# Editing a minibinder against a Streptomyces SsgA family protein

The target, an SsgA family regulator of sporulation and cell division: MPQSHLSLQVTQWVTDELALALDCDFGYDSDDPLAVSLDFATDGTRSVRWVFARSLLAEGMTARTGEGDVALWPVHGEGGDPDAFQVLLGGARRALVEIDAGPVAEWLADTCALVPPGTELDGVDWDALVAELTE

The starting binder, 85 residues long: MREKIFRVVEPERLEVIMRVFRRFLAKRGAERDGRIEVEGFVEERDGREEAYIRIRYPEPPYAYYPFLLRVIARPLGIELEEVPQ

Co-folded model of the target and the binder:
């Protein structure tokens, strides 16, 4: 099934004074059309995977959004369009990650070409599915 | 582990939404891989049955699976109410 992939170096703010570069792989698979994945490289051969609604990521690139453990908001530059966006990832230790907006916006547009927003579940026959599962 | 709990407003709809939700989760291997745990349950309250769905997950991801549940509930015509934590 069609997929779209982006590899990008992002910035993790460890303290107000310390920023670390971090590799992130963005994944979209049309077999799982509501979701996007962000895989952050860690030491060695391991990565940390986060799964977001595609709509949550898209919204957070243009306006502050999120609740609970995840928040996203744009960071605007001098041109009026966002230069970047930030993601606050919750948990036992919070992580603040800053991501260039341009490459992600292009990748999101590619995913929208594969599966237009609002059509992700158009192929589901809900009545048939319910009948099958309740026999 | 973190959790999110939803009340199924019409308790008789619990079984169908749980089966549909698990069908979607199975496509991703989410329960098999230990990424989330999902439980449907019923409690009696003031002589009435109340039905709930509990989603438990390790940190992260939090945002997707409660979202997925809400998205599939809509075409099924099943009303959910988030229980405050």
């Amino acid at each position: 099934m069609p997929q779209s992939h982006l590899s990008l170096q992002v910035t993790q703010w460890v303290t107000d004074e310390l920023a670390l570069a971090l590799d992130c792989d963005f994944g979209y698979d049309s077999d799982d059309p509501l979701a996007v994945s962000l895989d952050f490289a860690t030491d060695g051969t391991r990565s940390v995977r986060w799964v977001f609604a595609r709509s949550l990521l898209a919204e957070g690139m243009t306006a502050r959004t999120g609740e609970g453990d995840v928040a996203l908001w744009p960071v605007h530059g001098e041109g009026g369009d966002p230069d970047a966006f930030q993601v606050l990832l919750g948990g036992a230790r919070r992580a603040l990650v800053e991501i260039d907006a341009g490459p992600v916006a292009e990748w999101l547009a590619d995913t929208c070409a594969l599966v237009p927003p609002g059509t992700e579940l158009d192929g589901v026959d809900w009545d048939a599915l319910v009948a099958e599962l309740t026999e | 582990m973190r959790e999110k709990i939803f009340r199924v407003v019409e308790p008789e709809r619990l079984e169908v939404i749980m089966r549909v939700f698990r069908r979607f989760l199975a496509k991703r291997g989410a329960e098999r891989d230990g990424r989330i745990e999902v439980e449907g349950f019923v409690e009696e309250r003031d002589g009435r049955e109340e039905a709930y769905i509990r989603i438990r997950y390790p940190e992260p991801p939090y945002a997707y699976y409660p979202f997925l549940l809400r998205v599939i509930a809509r075409p099924l015509g099943i009303e959910l109410e988030e229980v405050p934590q």

The site had a strand face, around target Trp50, Val51, Phe52 and Ala53, and a helical face, around target Trp126, Leu129 and Leu133. The binder's second helix and the loop before it covered the strands, while its first helix and the end of its second met the helical face. Target Asp32, Asp69 and Glu132 each paired with a binder arginine.

All structures and binding effects here were computed, not measured, and may be mistaken.

## Step 1: Arg28Ala/Leu68Lys/Ile72Arg

The Arg28Ala/Leu68Lys/Ile72Arg variant showed greatly reduced predicted binding and was dropped. Binder Arg28, in the first helix, had formed a salt bridge with target Asp32. In the second helix, Leu68 had grazed target Leu34 and Ile72 had rested on target Trp126. Placing charges beside these hydrophobic groups was plausibly costly, but no reliable complex emerged and no single edit could be blamed.

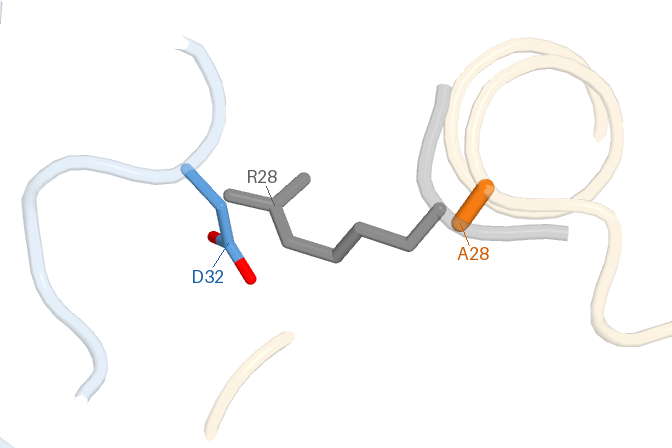
Arg28Ala near target Asp32, with the old side chain gray, the new one orange and the target's residues blue. Each close-up shows one of several predicted models, with close polar atoms joined by dashes; only those that persist from model to model count as bonds in the text.

## Step 2: Arg19Ser/Gly34Ala

After Arg19Ser/Gly34Ala, the binder was predicted to bind as before, and neither edit was kept. In the first helix, serine still touched target Leu133 but lost the arginine's hydrogen bond to that residue's backbone, which suggested the bond mattered little. Binder loop position 34 stayed clear of the target.

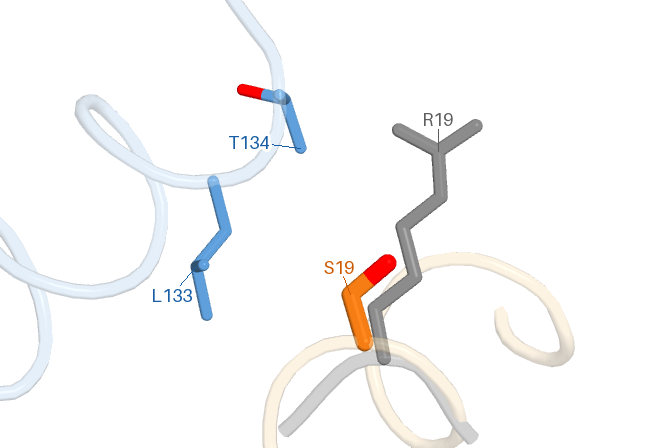
Arg19Ser beside target Leu133 and Thr134.

## Step 3: Arg23Lys/Pro60Gln/Phe67Leu

With Arg23Lys/Pro60Gln/Phe67Leu built in, the binder was expected to be a far looser partner, and the starting design stood. Binder Arg23 had lain across target Leu129 and Leu133 and paired with Glu132. Binder Pro60 had touched target Trp50, and binder Phe67 had covered target Leu34 and Ala53. Both faces were disturbed at once, and the variant could not be placed reliably enough to show what gave way.

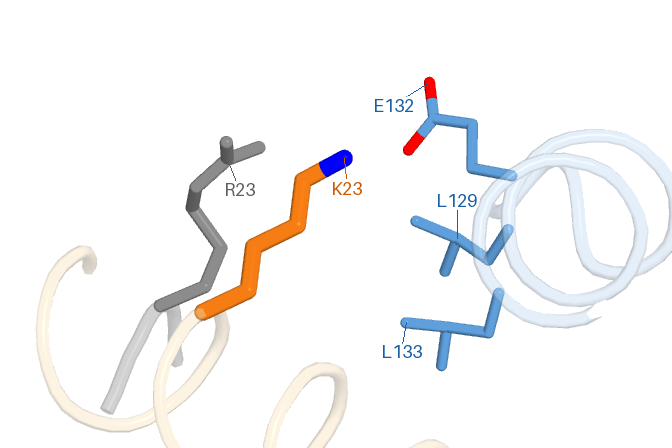
Arg23Lys with target Leu129, Glu132 and Leu133.

## Step 4: Tyr64Phe

The Tyr64Phe variant showed improved predicted binding and became the best design so far. Either ring, projecting from the second helix, contacted target Leu34, Ala35, Val51, Phe52 and Ala53, so the contacts alone did not explain the gain. A likely reason was that this nonpolar pocket poorly suited tyrosine's hydroxyl, since burying a polar group costs energy unless it finds a hydrogen-bond partner.

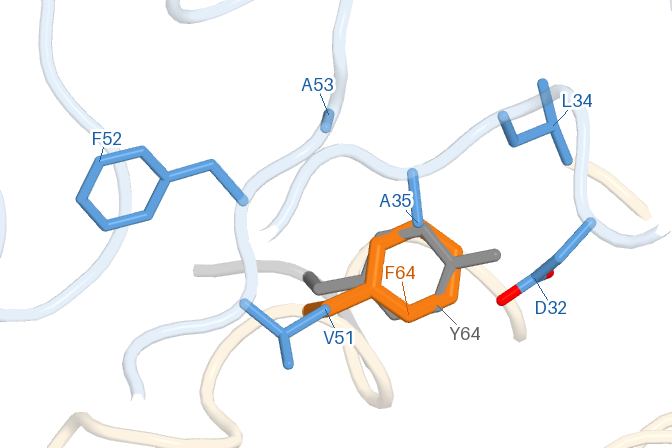
Tyr64Phe among target Asp32, Leu34, Ala35, Val51, Phe52 and Ala53.

## Step 5: Arg32Lys

After Arg32Lys, the modelled binding was about the same, and the edit was left behind. Neither side chain at this binder loop position engaged the target consistently, and the positive charge was preserved. Binder Arg28 lost its close packing against target Asp32, with no evident cost.

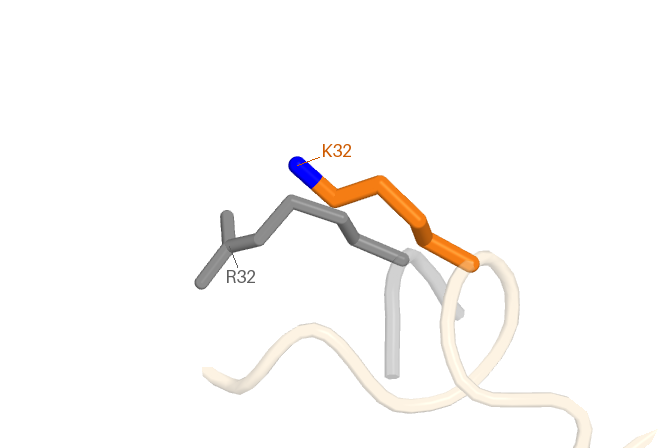
Arg32Lys, with no target residue near enough to be drawn.

## Step 6: Arg23Gln/Glu59Ala

Engineering in Arg23Gln/Glu59Ala gave a looser predicted partner, so the pair was rejected. Binder Gln23 only brushed target Leu129, giving up the arginine's contact with target Leu133 and its salt bridge to Glu132. In the loop, binder Glu59 had sat near the similarly charged target Asp69. Alanine removed that repulsion but offered no lasting contact in return. Either edit, or the combination, could have caused the decline.

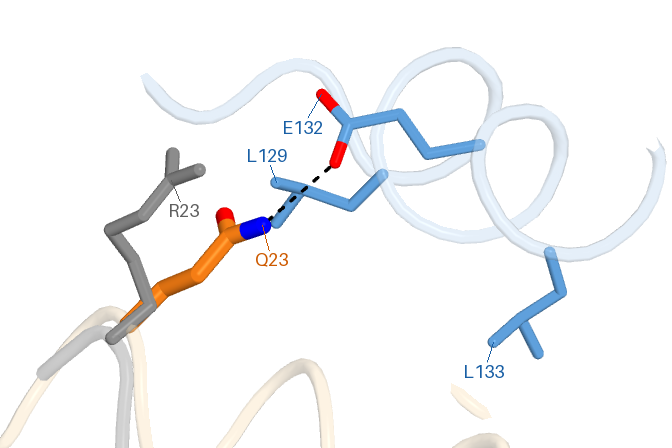
Arg23Gln near target Leu129, Glu132 and Leu133.

## Step 7: Pro60Gln

The Pro60Gln variant showed essentially unchanged predicted binding and was not adopted. Proline had leaned on target Trp50, whereas glutamine only skimmed target Val48, Arg49 and Trp50. Binder Ala63 gained contact with target Glu67 and Val70, perhaps compensating. The loop apparently did not need proline here, which made this edit an unlikely sole cause of the loss in step 3.

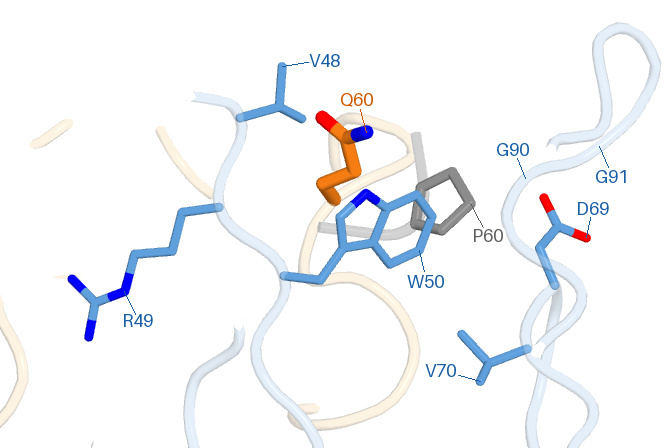
Pro60Gln near target Val48, Arg49 and Trp50.

## Step 8: Pro60Arg/Pro75Ala

After Pro60Arg/Pro75Ala, the binder was expected to hold about as well as before, and the best design so far stayed in place. Binder Arg60 touched target Val48 instead of Trp50. Late in the second helix, Ala75 met target Trp126 as proline had. Position 60 again looked tolerant, and a small nonpolar group seemed sufficient at position 75.

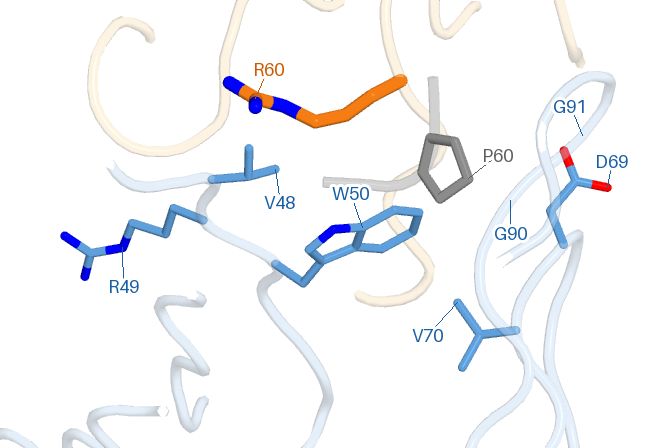
Pro60Arg near target Val48, Arg49 and Trp50.

## Step 9: Val20Phe/Phe64Leu/Phe67Leu

With Val20Phe/Phe64Leu/Phe67Leu, the target was predicted to find the binder a much looser partner, and the edits were discarded. Binder Val20 had fitted against target Leu129 and Leu133, where a ring may have been too bulky. Both binder phenylalanines had covered the patch around target Leu34 and Ala53, which leucines may have underfilled. With no dependable complex to inspect, these remained conjectures, although step 3 had also included Phe67Leu.

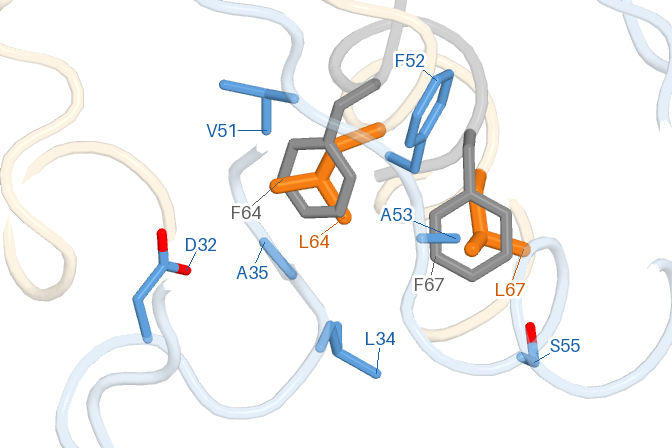
Phe64Leu and Phe67Leu near target Leu34, Ala35, Val51, Phe52 and Ala53.

## Step 10: Arg2Tyr

The Arg2Tyr variant showed reduced predicted binding and was set aside. Arginine, on the binder's first strand, had formed a salt bridge with target Asp69. Tyrosine lay against target Asp69 and Gly91 and hydrogen-bonded to the backbone of Ala92. These new contacts apparently did not repay the lost charge pair, perhaps because the arginine had also offset the nearby binder Glu59.

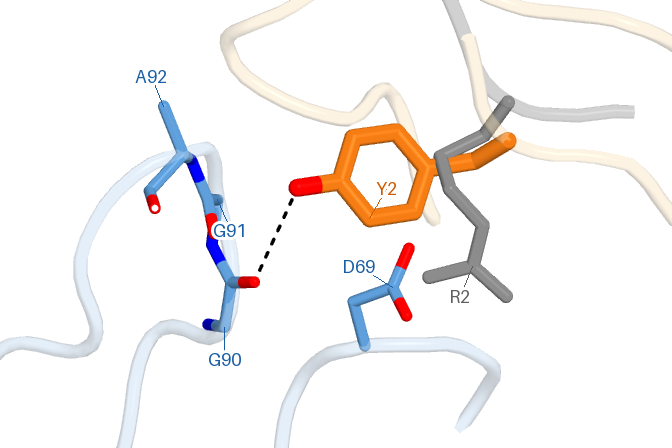
Arg2Tyr beside target Asp69, Gly90, Gly91 and Ala92.

## Step 11: Glu59Ile/Pro60Gln/Pro61Val

After Glu59Ile/Pro60Gln/Pro61Val, the binder was predicted to bind more tightly, and all three loop edits were carried forward. Isoleucine replaced the acid near target Asp69 with a nonpolar group that touched target Trp50, Asp69 and Gly91. Binder Pro61 had contacted target Trp50 and made a backbone hydrogen bond with target Val51. Now binder Val61 rested against that valine, while binder Gln60 and Tyr62 bonded to it backbone to backbone, and Gln60 also lay on target Trp50.

Proline lacks a backbone NH and restricts the chain, so removing the pair may have helped the loop align with the target strand. Elsewhere, binder Asp33 gained a salt bridge with target Arg49, though binder Arg28 came close to that same positive charge and binder Arg70 lost its pairing with target Glu67. Pro60Gln alone had been neutral, so the gain apparently required at least one of its companions.

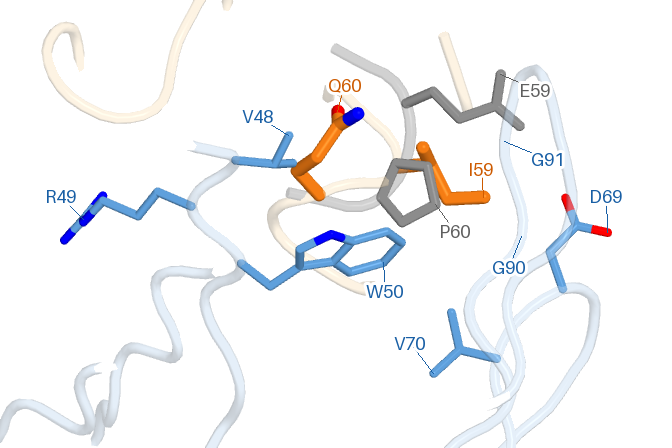
Glu59Ile and Pro60Gln near target Trp50, Asp69 and Gly91.

## Step 12: Glu15Lys/Arg23Lys/Pro75Gln

Adding Glu15Lys/Arg23Lys/Pro75Gln made the binder a looser partner in the model, and none was retained. Binder position 15 stayed off the interface. Binder Lys23 kept the salt bridge with target Glu132 but left Leu129 and Leu133, while binder Gln75 set a polar group against target Trp126. Binder Phe24 also shifted from target Leu121 to Val124, and binder Tyr62 lost its backbone bond to target Val51. The cause could not be assigned to any one change.

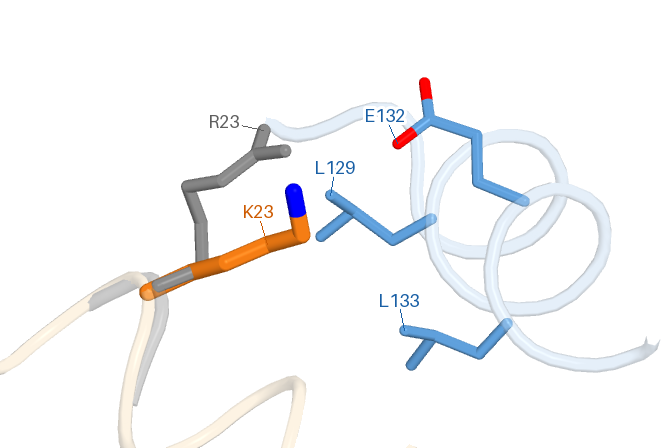
Arg23Lys beside target Leu129, Glu132 and Leu133.

## Step 13: Phe67His

The Phe67His variant showed weaker computed binding and was rejected. Histidine in the second helix still reached target Ala53 but no longer Leu34. The neighbouring contacts also rearranged, with binder Tyr62 losing its backbone bond to target Val51. This isolated edit suggested that the patch preferred a full hydrophobic ring to a smaller, polar one.

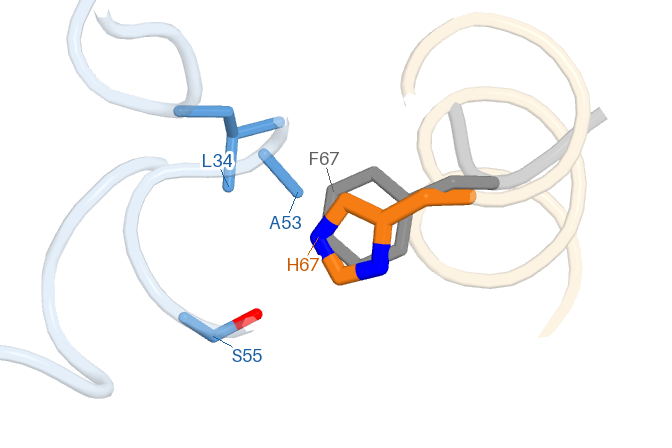
Phe67His near target Leu34, Ala53 and Ser55.

## Step 14: Arg19Leu/Ile59Val/Phe67His

After Arg19Leu/Ile59Val/Phe67His, the binder was expected to bind more loosely, leaving the step 11 design in place. Binder Leu19 touched target Leu133 without the former hydrogen bond, and the shorter binder Val59 kept target Trp50 and Gly91 but fell short of Asp69. Binder His67 again missed target Leu34, although binder Val71 now reached it. Phe67His had been unfavourable alone, so the result said little about the other edits.

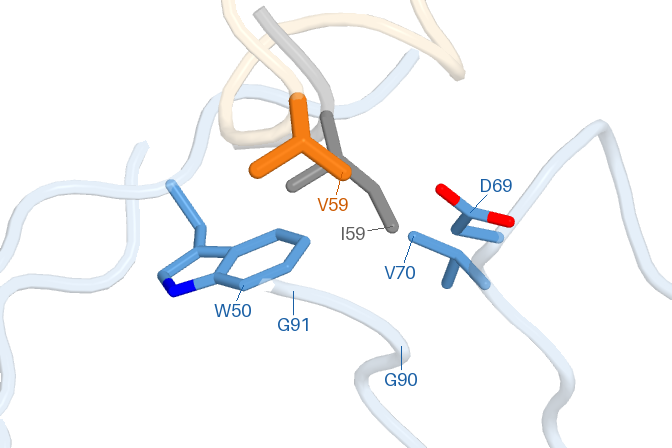
Ile59Val near target Trp50, Asp69 and Gly91.

## Step 15: Ala51Gly/Tyr62Ser

With Ala51Gly/Tyr62Ser, the target was predicted to find the binder a tighter partner, and this became the best design so far. Binder position 51, in the third strand, did not engage the target in either form. Binder Tyr62, at the start of the second helix, had touched target Phe52, Leu56, Glu67 and Val70, with hydrogen bonds to the backbones of Val51, Glu67 and Val70.

Serine gave these up and hydrogen-bonded to both the side chain and backbone of target Asp69. Binder Ala63 gained contact with target Glu67 and Val70, and binder Phe64 with target Phe52. A small hydroxyl-bearing residue may have let the helix settle more snugly, although a contribution from Ala51Gly could not be excluded.

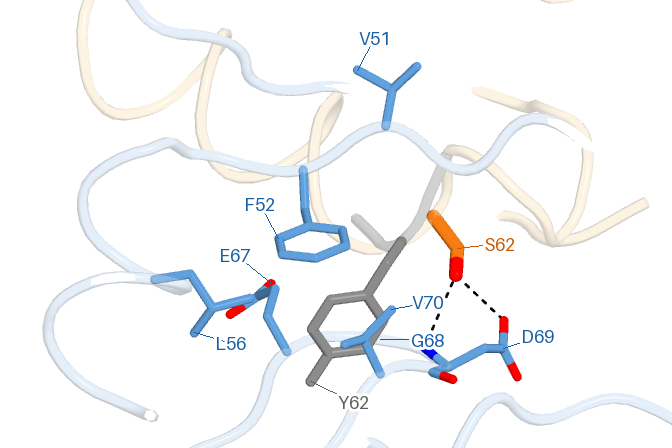
Tyr62Ser among target Val51, Phe52, Leu56, Glu67, Asp69 and Val70.

## Step 16: Arg19Asn/Arg23Glu

The Arg19Asn/Arg23Glu variant showed about the same predicted binding and was not kept. Binder Asn19 stayed against target Leu133 without the hydrogen bond. Binder Glu23 lost the salt bridge to target Glu132 and only grazed Leu129 and Leu133. Such tolerance suggested that both arginines were peripheral, their polar interactions perhaps competing with water.

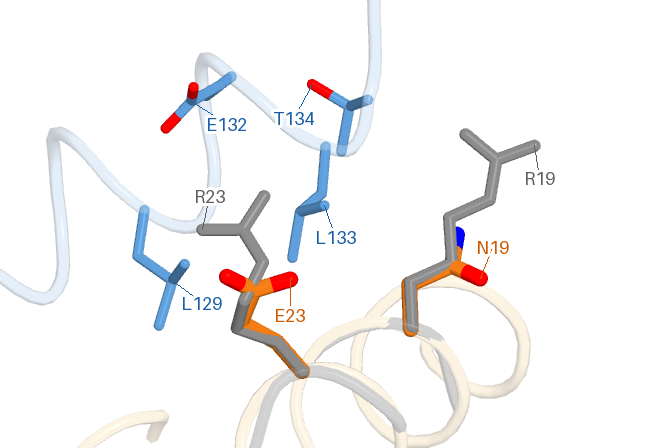
Arg19Asn and Arg23Glu near target Leu129, Glu132, Leu133 and Thr134.

## Step 17: Arg23Glu

After Arg23Glu alone, the binder was again predicted to bind as before, and arginine was retained. Glutamate left only a faint contact with target Leu129. Since even charge reversal was tolerated, the salt bridge with target Glu132 appeared dispensable in this design. That cautioned against blaming position 23 alone for steps 3, 6 and 12.

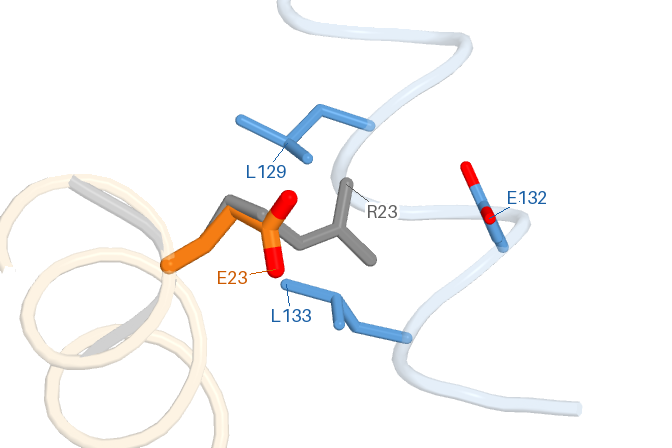
Arg23Glu near target Leu129, Glu132 and Leu133.

## The final design and the target's preferences

The best design overall came from step 15 and carried Ala51Gly/Glu59Ile/Pro60Gln/Pro61Val/Tyr62Ser/Tyr64Phe. Its interface was modelled with confidence, and its predicted binding was far better than that of the start.

The final sequence: MREKIFRVVEPERLEVIMRVFRRFLAKRGAERDGRIEVEGFVEERDGREEGYIRIRYPIQVSAFYPFLLRVIARPLGIELEEVPQ

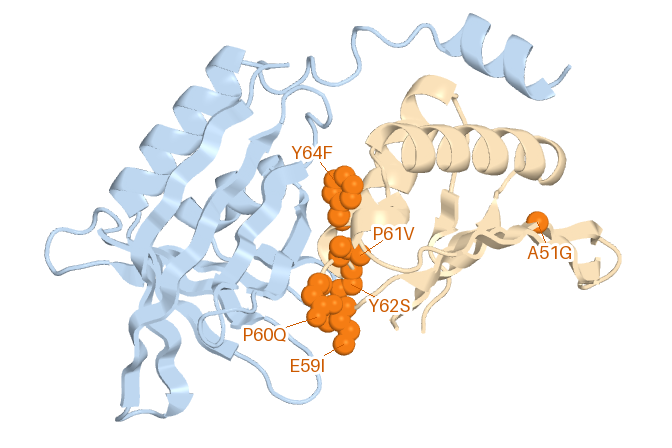
The final complex, with the target pale blue, the binder pale orange and the side chains that differ from the start as orange spheres.

The predictions favoured phenylalanine at binder positions 64 and 67, over the nonpolar patch around target Leu34 and Ala53. Beside target Asp69, they favoured arginine at binder position 2 and, as parts of combined edits, isoleucine at 59 and serine at 62. The favoured loop had no proline at 60 or 61 and paired its backbone with target Val51.

On the helical face, binder Phe24, Ile72, Pro75 and Leu76 surrounded target Trp126, while binder Val16 and Val20 met target Val130 and Leu129. These positions appeared to want nonpolar side chains, though none was tested alone. Binder positions 19 and 23 accepted varied polar residues.

The predictions argued against adding polarity at binder positions 64 and 67, and against trading the charge pair at position 2 for an aromatic contact. With less certainty, they also disfavoured leucine at 67, an acid at 59, and charged or polar groups facing target Leu34 and Trp126.